Mutating an antibody Fv against the toxin RelE

The target is the bacterial addiction module toxin RelE: MRIVETPVFSRRVAELLSDDEYRVLQLRLLHSPETGRVIVRTGGARKVRWALPRTGKSRGVRVIYYYAAADGVIYMLAAYAKTEQRDLTSSQKNALRMIIAGFVGLTGLASRLDTVSRANLHA

The starting Fv, numbered sequentially along each chain, is: VH: EVQLVQSGAEVKKPGSSVKVSCKASGGGFSFYLYSWVRQAPGQGLEWMGGIVPITGITNYAQKFQGRVTITADESTSTAYMELSSLRSEDTAVYYCARADPLNFALDSWGQGTLVTVSS VL: NFMLTQPHSVSESPGKTVTISCTRSSGSIGSDNVYWYQQRPGSAPTTVIYRNSFRPSGVPDRFSGSIDSSSNSASLTISGLKTEDEADYYCQSHDSSDVSYVFGGGTKLTVL

Modelled complex:
């Protein structure tokens, strides 16, 4: 089982979680990949609410991911604070569906995502 | 940091076609939304259509349906917009722009490509 | 299927506050997010507000965005107006039935 990050996710998670906090999330998903609830009309994206015992200005982070069970891969797609957005809009769900369709239909997709994540040019 | 570099300005005759390229640097090309937006001289921004490169799924504004074709080449990280049956009203600066699937802000824009249609 | 209507132009003096409106013609302004772009002559647009009210890094806090459901509109407010704010401003939203972008007609801001 492995985790593959999109560039969007990598940038946002670094803004929202410490390295230690993100490691805890990664371990949770590696152990229990179906923890997040499936988001309807996305082709199988999941949302997990990641509430941390922090001092109290922000109530938590939302993480959007896709669990490709047949491949043993968790694709980390997006992260955002609760205060930024409550629910995904229909446009956002449609975009996730368009992207997730590529994970289901394409041989070698995990290899391409690894290359993209490793290329990390966010600086 | 992403840069979107577009192909150079073009002068075209009515009835012909133009194809503008948009090369993305900075990785992740397949997982963003790419849009084409044009701006005629002295006018506002007009969305033409967009593509999700990983699936090749496109969406076109009704005004351009049948005349515009948007494609993407993942191997070169390049998006393309082709506009056919050109008219003088198609004289404009053509921009490519990128959005992530959750933010939807067009967070990076190409430098623009001037297409002049004149007889 | 909807239009976003902006005033053609607005003007105000340096140091003052200006508000640019963006009214949605059908359906609720709140059914999807609103974005604001600044465009100076000869340049590509840049984002000044995303998802109704958030500022990208580097955008001064004197720029703010809001939604008003009672008037079915969004607003961009620029306080402490500076001459460098003179530009065209566009609001933008999405048709929730697809992933299409709808731009307002644009507002020319003149700083007198």

All structures and outcomes here come from comparing computed predictions, and none from measurement.

Should light-chain asparagine 33 to threonine be considered a gain-of-binding variant? No, it is predicted to lose binding. Asn33, in CDR-L1, only grazes target Thr89 and Gln92, yet with threonine there the Fv cannot be placed reliably on RelE. Such light contacts do not explain the loss. The starting design remains the incumbent, the best so far and the basis for the next mutation.

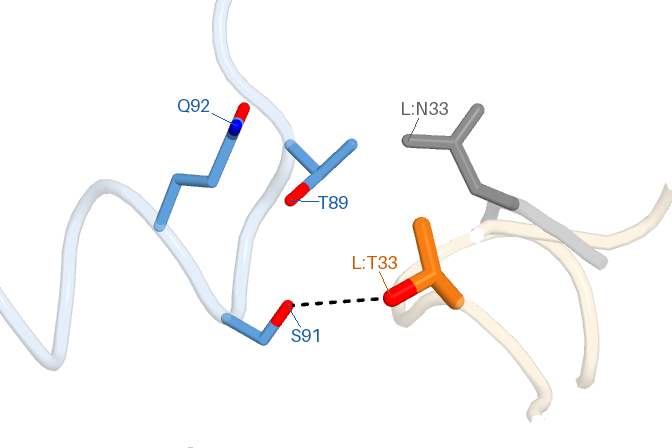
Light-chain asparagine 33 to threonine, with the old side chain gray, the new one orange, and target Thr89, Ser91 and Gln92 blue. Dashes in these pictures mark polar contacts in a single prediction; a bond that most other predictions lack is treated as absent in the text.

Hypothetically, would heavy-chain glycine 28 to serine make this Fv worse at binding the target or better? Neither, by prediction. In CDR-H1, Gly28 brushes target Pro7 and Val116. Serine rests more firmly against Pro7, but heavy-chain Thr55 loses its hydrogen bond to the backbone of target Met98. The changes may offset each other, and the incumbent keeps glycine.

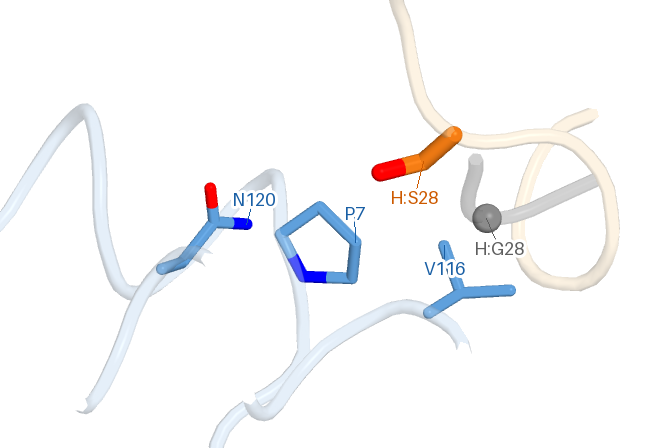
Heavy-chain glycine 28 to serine, with target Pro7, Val116 and Asn120.

Briefly, what does heavy-chain arginine 98 to glutamine do to predicted binding? It impairs it. Arg98, at the base of CDR-H3, lies close to target Arg11, so removing its positive charge might seem to relieve a repulsion. Instead, the variant has no dependable docking position. The arginine may help support the shape of the loop, though its target contacts cannot show this. It stays.

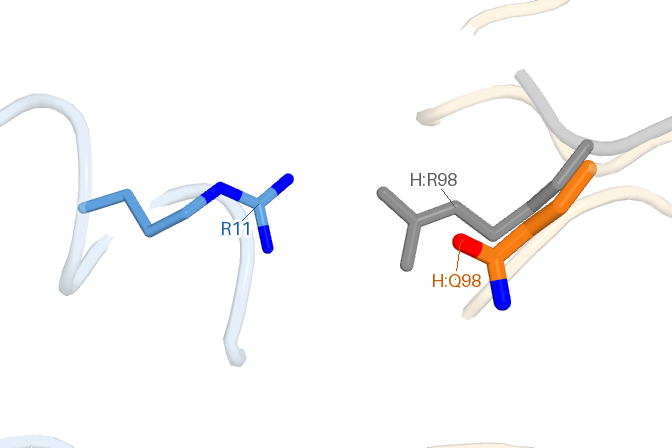
Heavy-chain arginine 98 to glutamine, near target Arg11.

Is modelled binding preserved, improved, or reduced following light-chain aspartate 32 to arginine? Reduced. Asp32 in CDR-L1 lies against target Thr89 and hydrogen-bonds to target Ser91, where a loop runs into a helix. With arginine, the arrangement of the complex becomes uncertain. A short carboxylate is a good acceptor for nearby hydroxyl groups, a role arginine probably cannot fill, and the mutation is dropped.

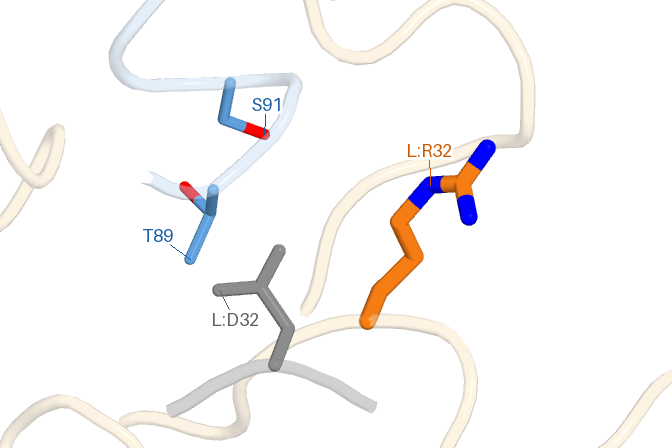
Light-chain aspartate 32 to arginine, with target Thr89 and Ser91.

Consider light-chain valine 99 to lysine. Does it raise, lower, or preserve binding? It is predicted to lower it. Val99 in CDR-L3 sits against Asn94 and Met98 on a target helix, whereas the lysine variant yields no trustworthy complex from which to read contacts. A long, charged side chain may be costly to shield from water here. Valine is retained.

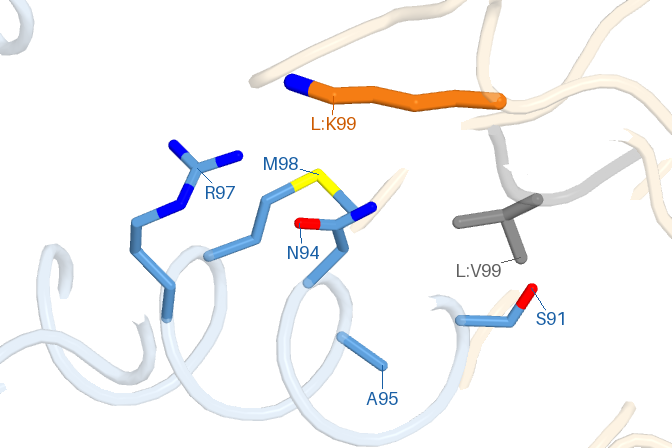
Light-chain valine 99 to lysine, with target Asn94, Ala95, Arg97 and Met98.

Does light-chain aspartate 32 to leucine count as a gain-of-binding variant? No, it loses predicted binding, and the Fv's position on the target is left in doubt. Leucine is roughly similar to aspartate in shape, but its side chain cannot hydrogen-bond to target Ser91. Together with the arginine result, this suggests that the site beside target Thr89 needs a small, polar acceptor. The incumbent keeps Asp32.

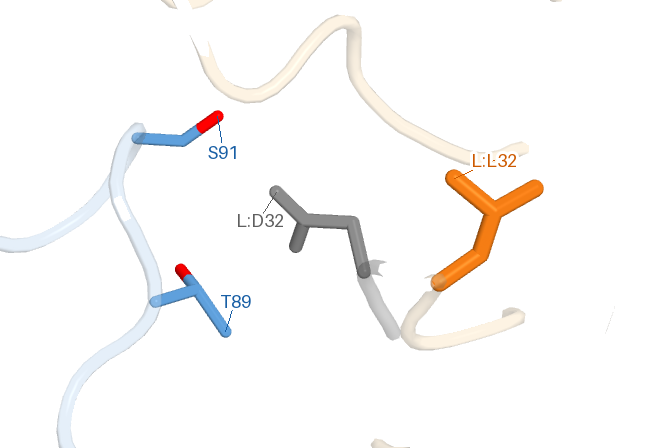
Light-chain aspartate 32 to leucine, overlaid on the incumbent's pose, with target Thr89 and Ser91.

Would light-chain serine 96 to tyrosine make the Fv a worse binder or a better one? Worse, according to the prediction. Ser96 in CDR-L3 makes only glancing contact with target Ser90, Ser91 and Asn94, and no convincing binding mode emerges for the variant. There may be too little room for an aromatic ring so near the helix. Serine stays.

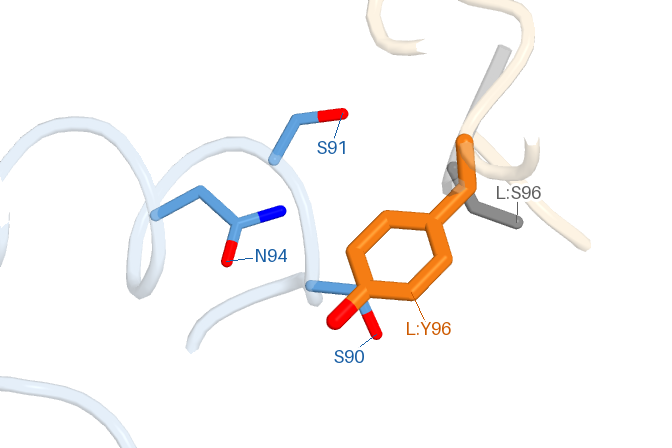
Light-chain serine 96 to tyrosine, overlaid on the incumbent's pose, with target Ser90, Ser91 and Asn94.

In short, how does heavy-chain leucine 102 to glutamine affect binding? It is expected to impair it. Leu102 in CDR-H3 nestles among target Ala78, Gln92 and Leu96, between a strand and a helix, while its backbone hydrogen-bonds to Gln92. The glutamine variant cannot be positioned with any certainty. Its amide would probably lack partners in this largely nonpolar site, and the incumbent is unchanged.

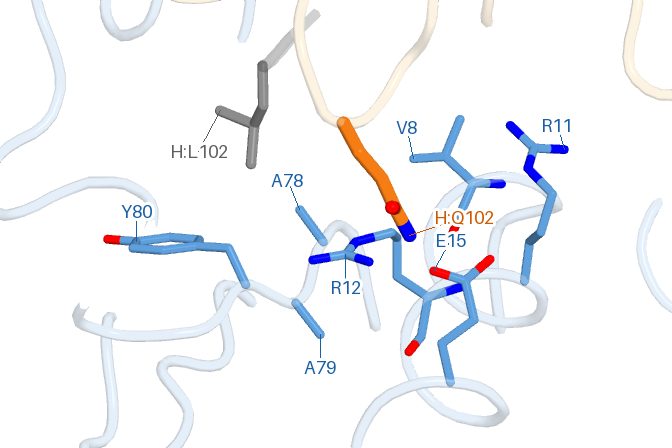
Heavy-chain leucine 102 to glutamine, overlaid on the incumbent's pose, with target Val8, Arg11, Ala78 and Tyr80.

Following heavy-chain threonine 55 to serine, is predicted binding preserved, improved, or reduced? Improved, and by a large margin. At this CDR-H2 position, both residues hydrogen-bond to the backbone of target Met98 and lean against target Ala101. Elsewhere, heavy-chain Val52 gains contact with target Ile99, while heavy-chain Leu102 loses contact with target Leu96. Shedding a methyl group while keeping the hydroxyl may let the loop settle better on the helix, although the contacts do not account for so large a gain. This variant becomes the incumbent.

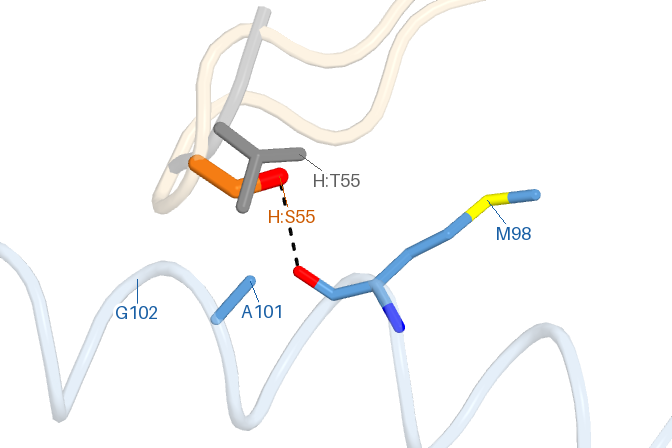
Heavy-chain threonine 55 to serine, with target Met98, Ala101 and Gly102.

Take heavy-chain aspartate 100 to glutamate. Does it raise, lower, or preserve computed binding? It raises it. Asp100 in CDR-H3 rests against target Val8. Glutamate keeps that contact and adds a salt bridge to target Arg11, presumably because its extra methylene brings the negative charge within reach. Nearby, heavy-chain Leu102 picks up target Leu88 and regains Leu96. Glu100 is carried forward alongside Ser55.

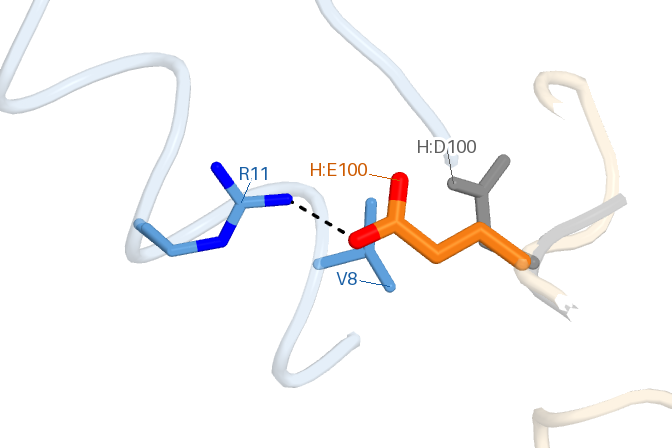
Heavy-chain aspartate 100 to glutamate, with target Val8 and Arg11.

Should light-chain aspartate 98 to glutamine be called a gain-of-binding variant? No, the predicted effect is neutral. Asp98 in CDR-L3 uses its backbone to hydrogen-bond to target Ser91, while glutamine only skims target Ser91 and Asn94. That bond therefore appears dispensable, but the variant offers no clear advantage and is set aside.

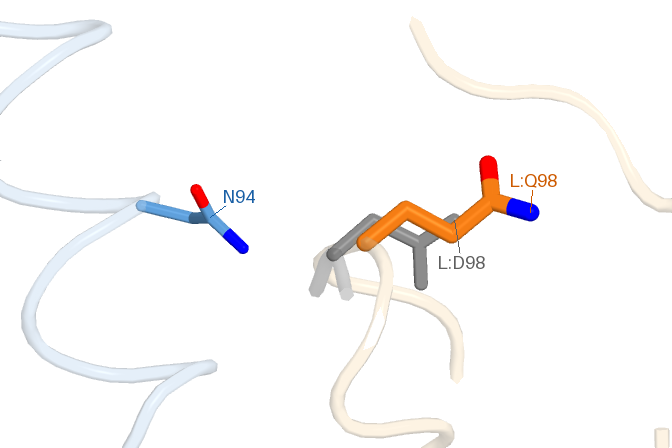
Light-chain aspartate 98 to glutamine, near target Asn94.

Hypothetically, would light-chain valine 99 to histidine leave binding worse or better? Neither better nor worse, as modelled. In the incumbent, valine touches target Asn94, Ala95 and Met98. Histidine concentrates on Asn94, lying against it and forming a hydrogen bond. Light-chain Ser96 also gains contact with target Ser90 and a backbone hydrogen bond to Asn94, while light-chain Asp98 loses its bond to target Ser91. These exchanges seem to balance, and histidine may be tolerated better than lysine because it is usually uncharged. Valine stays.

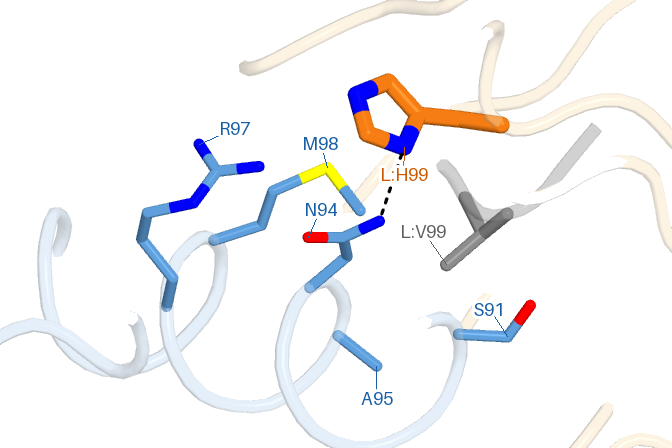
Light-chain valine 99 to histidine, with target Ser91, Asn94, Ala95 and Met98.

Briefly, what does heavy-chain serine 55 to glycine mean for predicted binding? It impairs it. The hydrogen bond to target Met98 and the contact with Ala101 give way to faint contacts with target Gly102 and Leu106. Heavy-chain Ile54 now reaches Leu106, but heavy-chain Leu102 parts from target Leu88, light-chain Asp32 no longer presses on target Thr89, and light-chain Arg51 loses its salt bridge with target Glu84. Smallness alone is thus unlikely to explain serine's advantage over threonine, and the hydroxyl probably anchors the loop. The incumbent keeps Ser55.

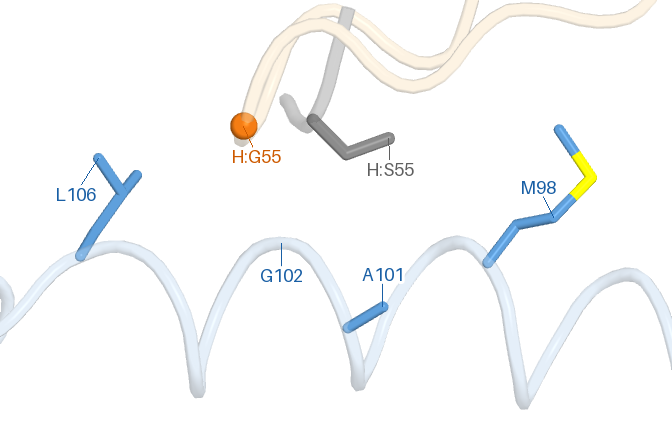
Heavy-chain serine 55 to glycine, with target Met98, Ala101, Gly102 and Leu106.

Is binding expected to be preserved, improved, or reduced following heavy-chain phenylalanine 104 to leucine? Improved. Phe104 in CDR-H3 covers target Ser91, Gln92 and Ala95. Leucine keeps Ser91 and Gln92, and heavy-chain Leu33 takes over the contact with Ala95. Light-chain Asp32 also gains hydrogen bonds to target Thr89 and the backbone of target Ser91. A less bulky hydrophobic residue plausibly lets the start of the helix sit closer to both chains. Leu104 joins the incumbent.

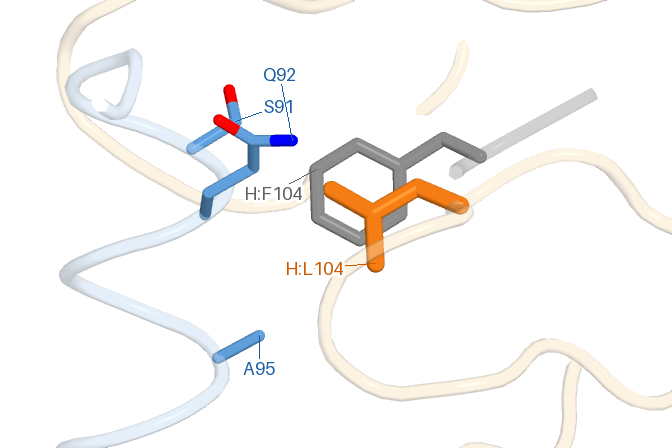
Heavy-chain phenylalanine 104 to leucine, with target Ser91, Gln92 and Ala95.

Consider heavy-chain glycine 26 to serine. Does it raise, lower, or preserve binding? It is predicted to preserve it. Neither residue makes a consistent contact with RelE from this part of CDR-H1, which is the likely reason so little changes. The mutation is not kept.

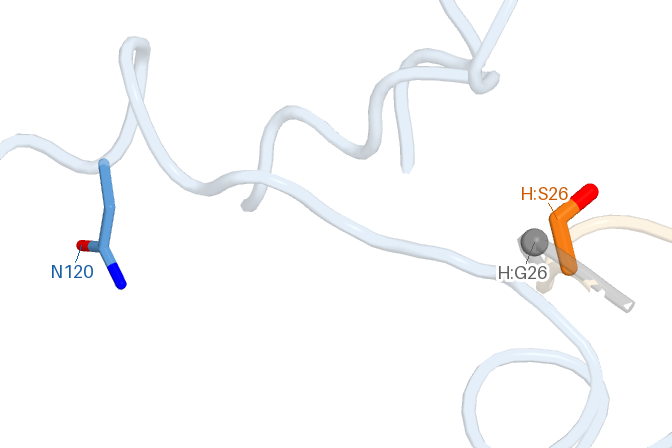
Heavy-chain glycine 26 to serine, with target Asn120.

Should heavy-chain phenylalanine 31 to tyrosine be considered a gain-of-binding variant? No, computed binding is about the same. Phe31 in CDR-H1 lies against target Thr6 and Phe103, and tyrosine keeps both while also reaching target Pro7. The aromatic ring they share probably does most of the work. The incumbent retains phenylalanine.

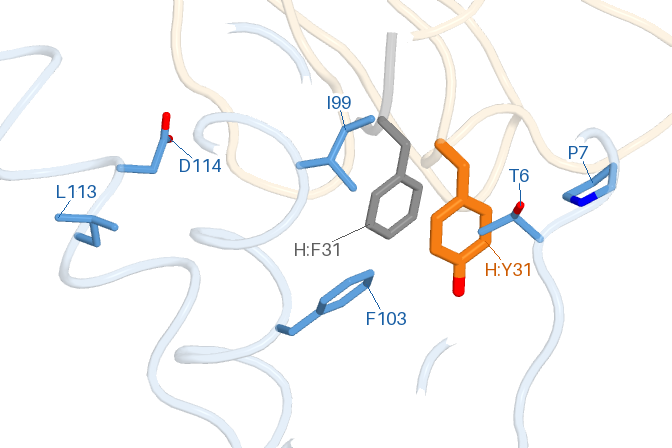
Heavy-chain phenylalanine 31 to tyrosine, with target Thr6, Pro7 and Phe103.

The best design overall carries three heavy-chain mutations: threonine 55 to serine, aspartate 100 to glutamate and phenylalanine 104 to leucine. It is predicted to bind far better than the starting design, and its interface is modelled with confidence.

Its sequence is: VH: EVQLVQSGAEVKKPGSSVKVSCKASGGGFSFYLYSWVRQAPGQGLEWMGGIVPISGITNYAQKFQGRVTITADESTSTAYMELSSLRSEDTAVYYCARAEPLNLALDSWGQGTLVTVSS VL: NFMLTQPHSVSESPGKTVTISCTRSSGSIGSDNVYWYQQRPGSAPTTVIYRNSFRPSGVPDRFSGSIDSSSNSASLTISGLKTEDEADYYCQSHDSSDVSYVFGGGTKLTVL

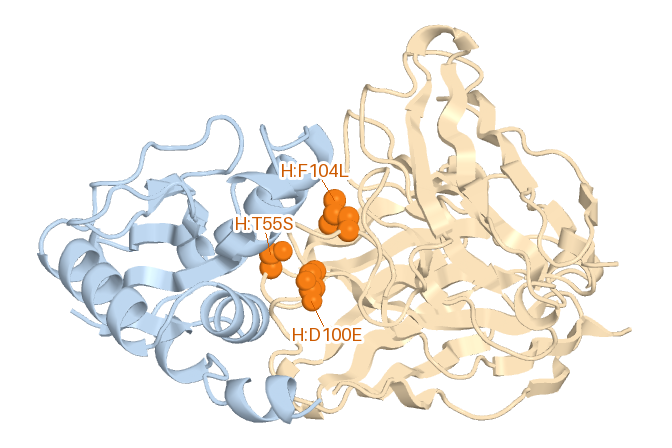
The whole final complex, with RelE pale blue, the Fv pale orange, and the side chains that differ from the start as orange spheres.

The predictions favor a binder that fits closely along the RelE helix from Ser90 to Phe103. On the heavy chain, position 55 does best with serine, whose small side chain can still bond to the backbone of target Met98, while Val52, Ile54 and Ile57 supply nonpolar contact around target Met98 and Ile99. In CDR-H3, the preference is for an acid at 100 long enough to reach target Arg11, a hydrophobic leucine at 102 among target Ala78, Tyr80, Leu88 and Leu96, and leucine over the bulkier phenylalanine at 104. On the light chain, position 32 favors aspartate for hydrogen bonding at target Thr89 and Ser91, and position 99 accepts valine or histidine beside target Asn94.

The substitutions tried at heavy-chain 26, 28 and 31 and light-chain 98 make little predicted difference. The predictions argue against glycine at heavy-chain 55, glutamine at heavy-chain 102, arginine or leucine at light-chain 32, tyrosine at light-chain 96 and lysine at light-chain 99. They also favor keeping light-chain Asn33 over threonine and heavy-chain Arg98 over glutamine, even though the target contacts of these residues look marginal or unfavorable.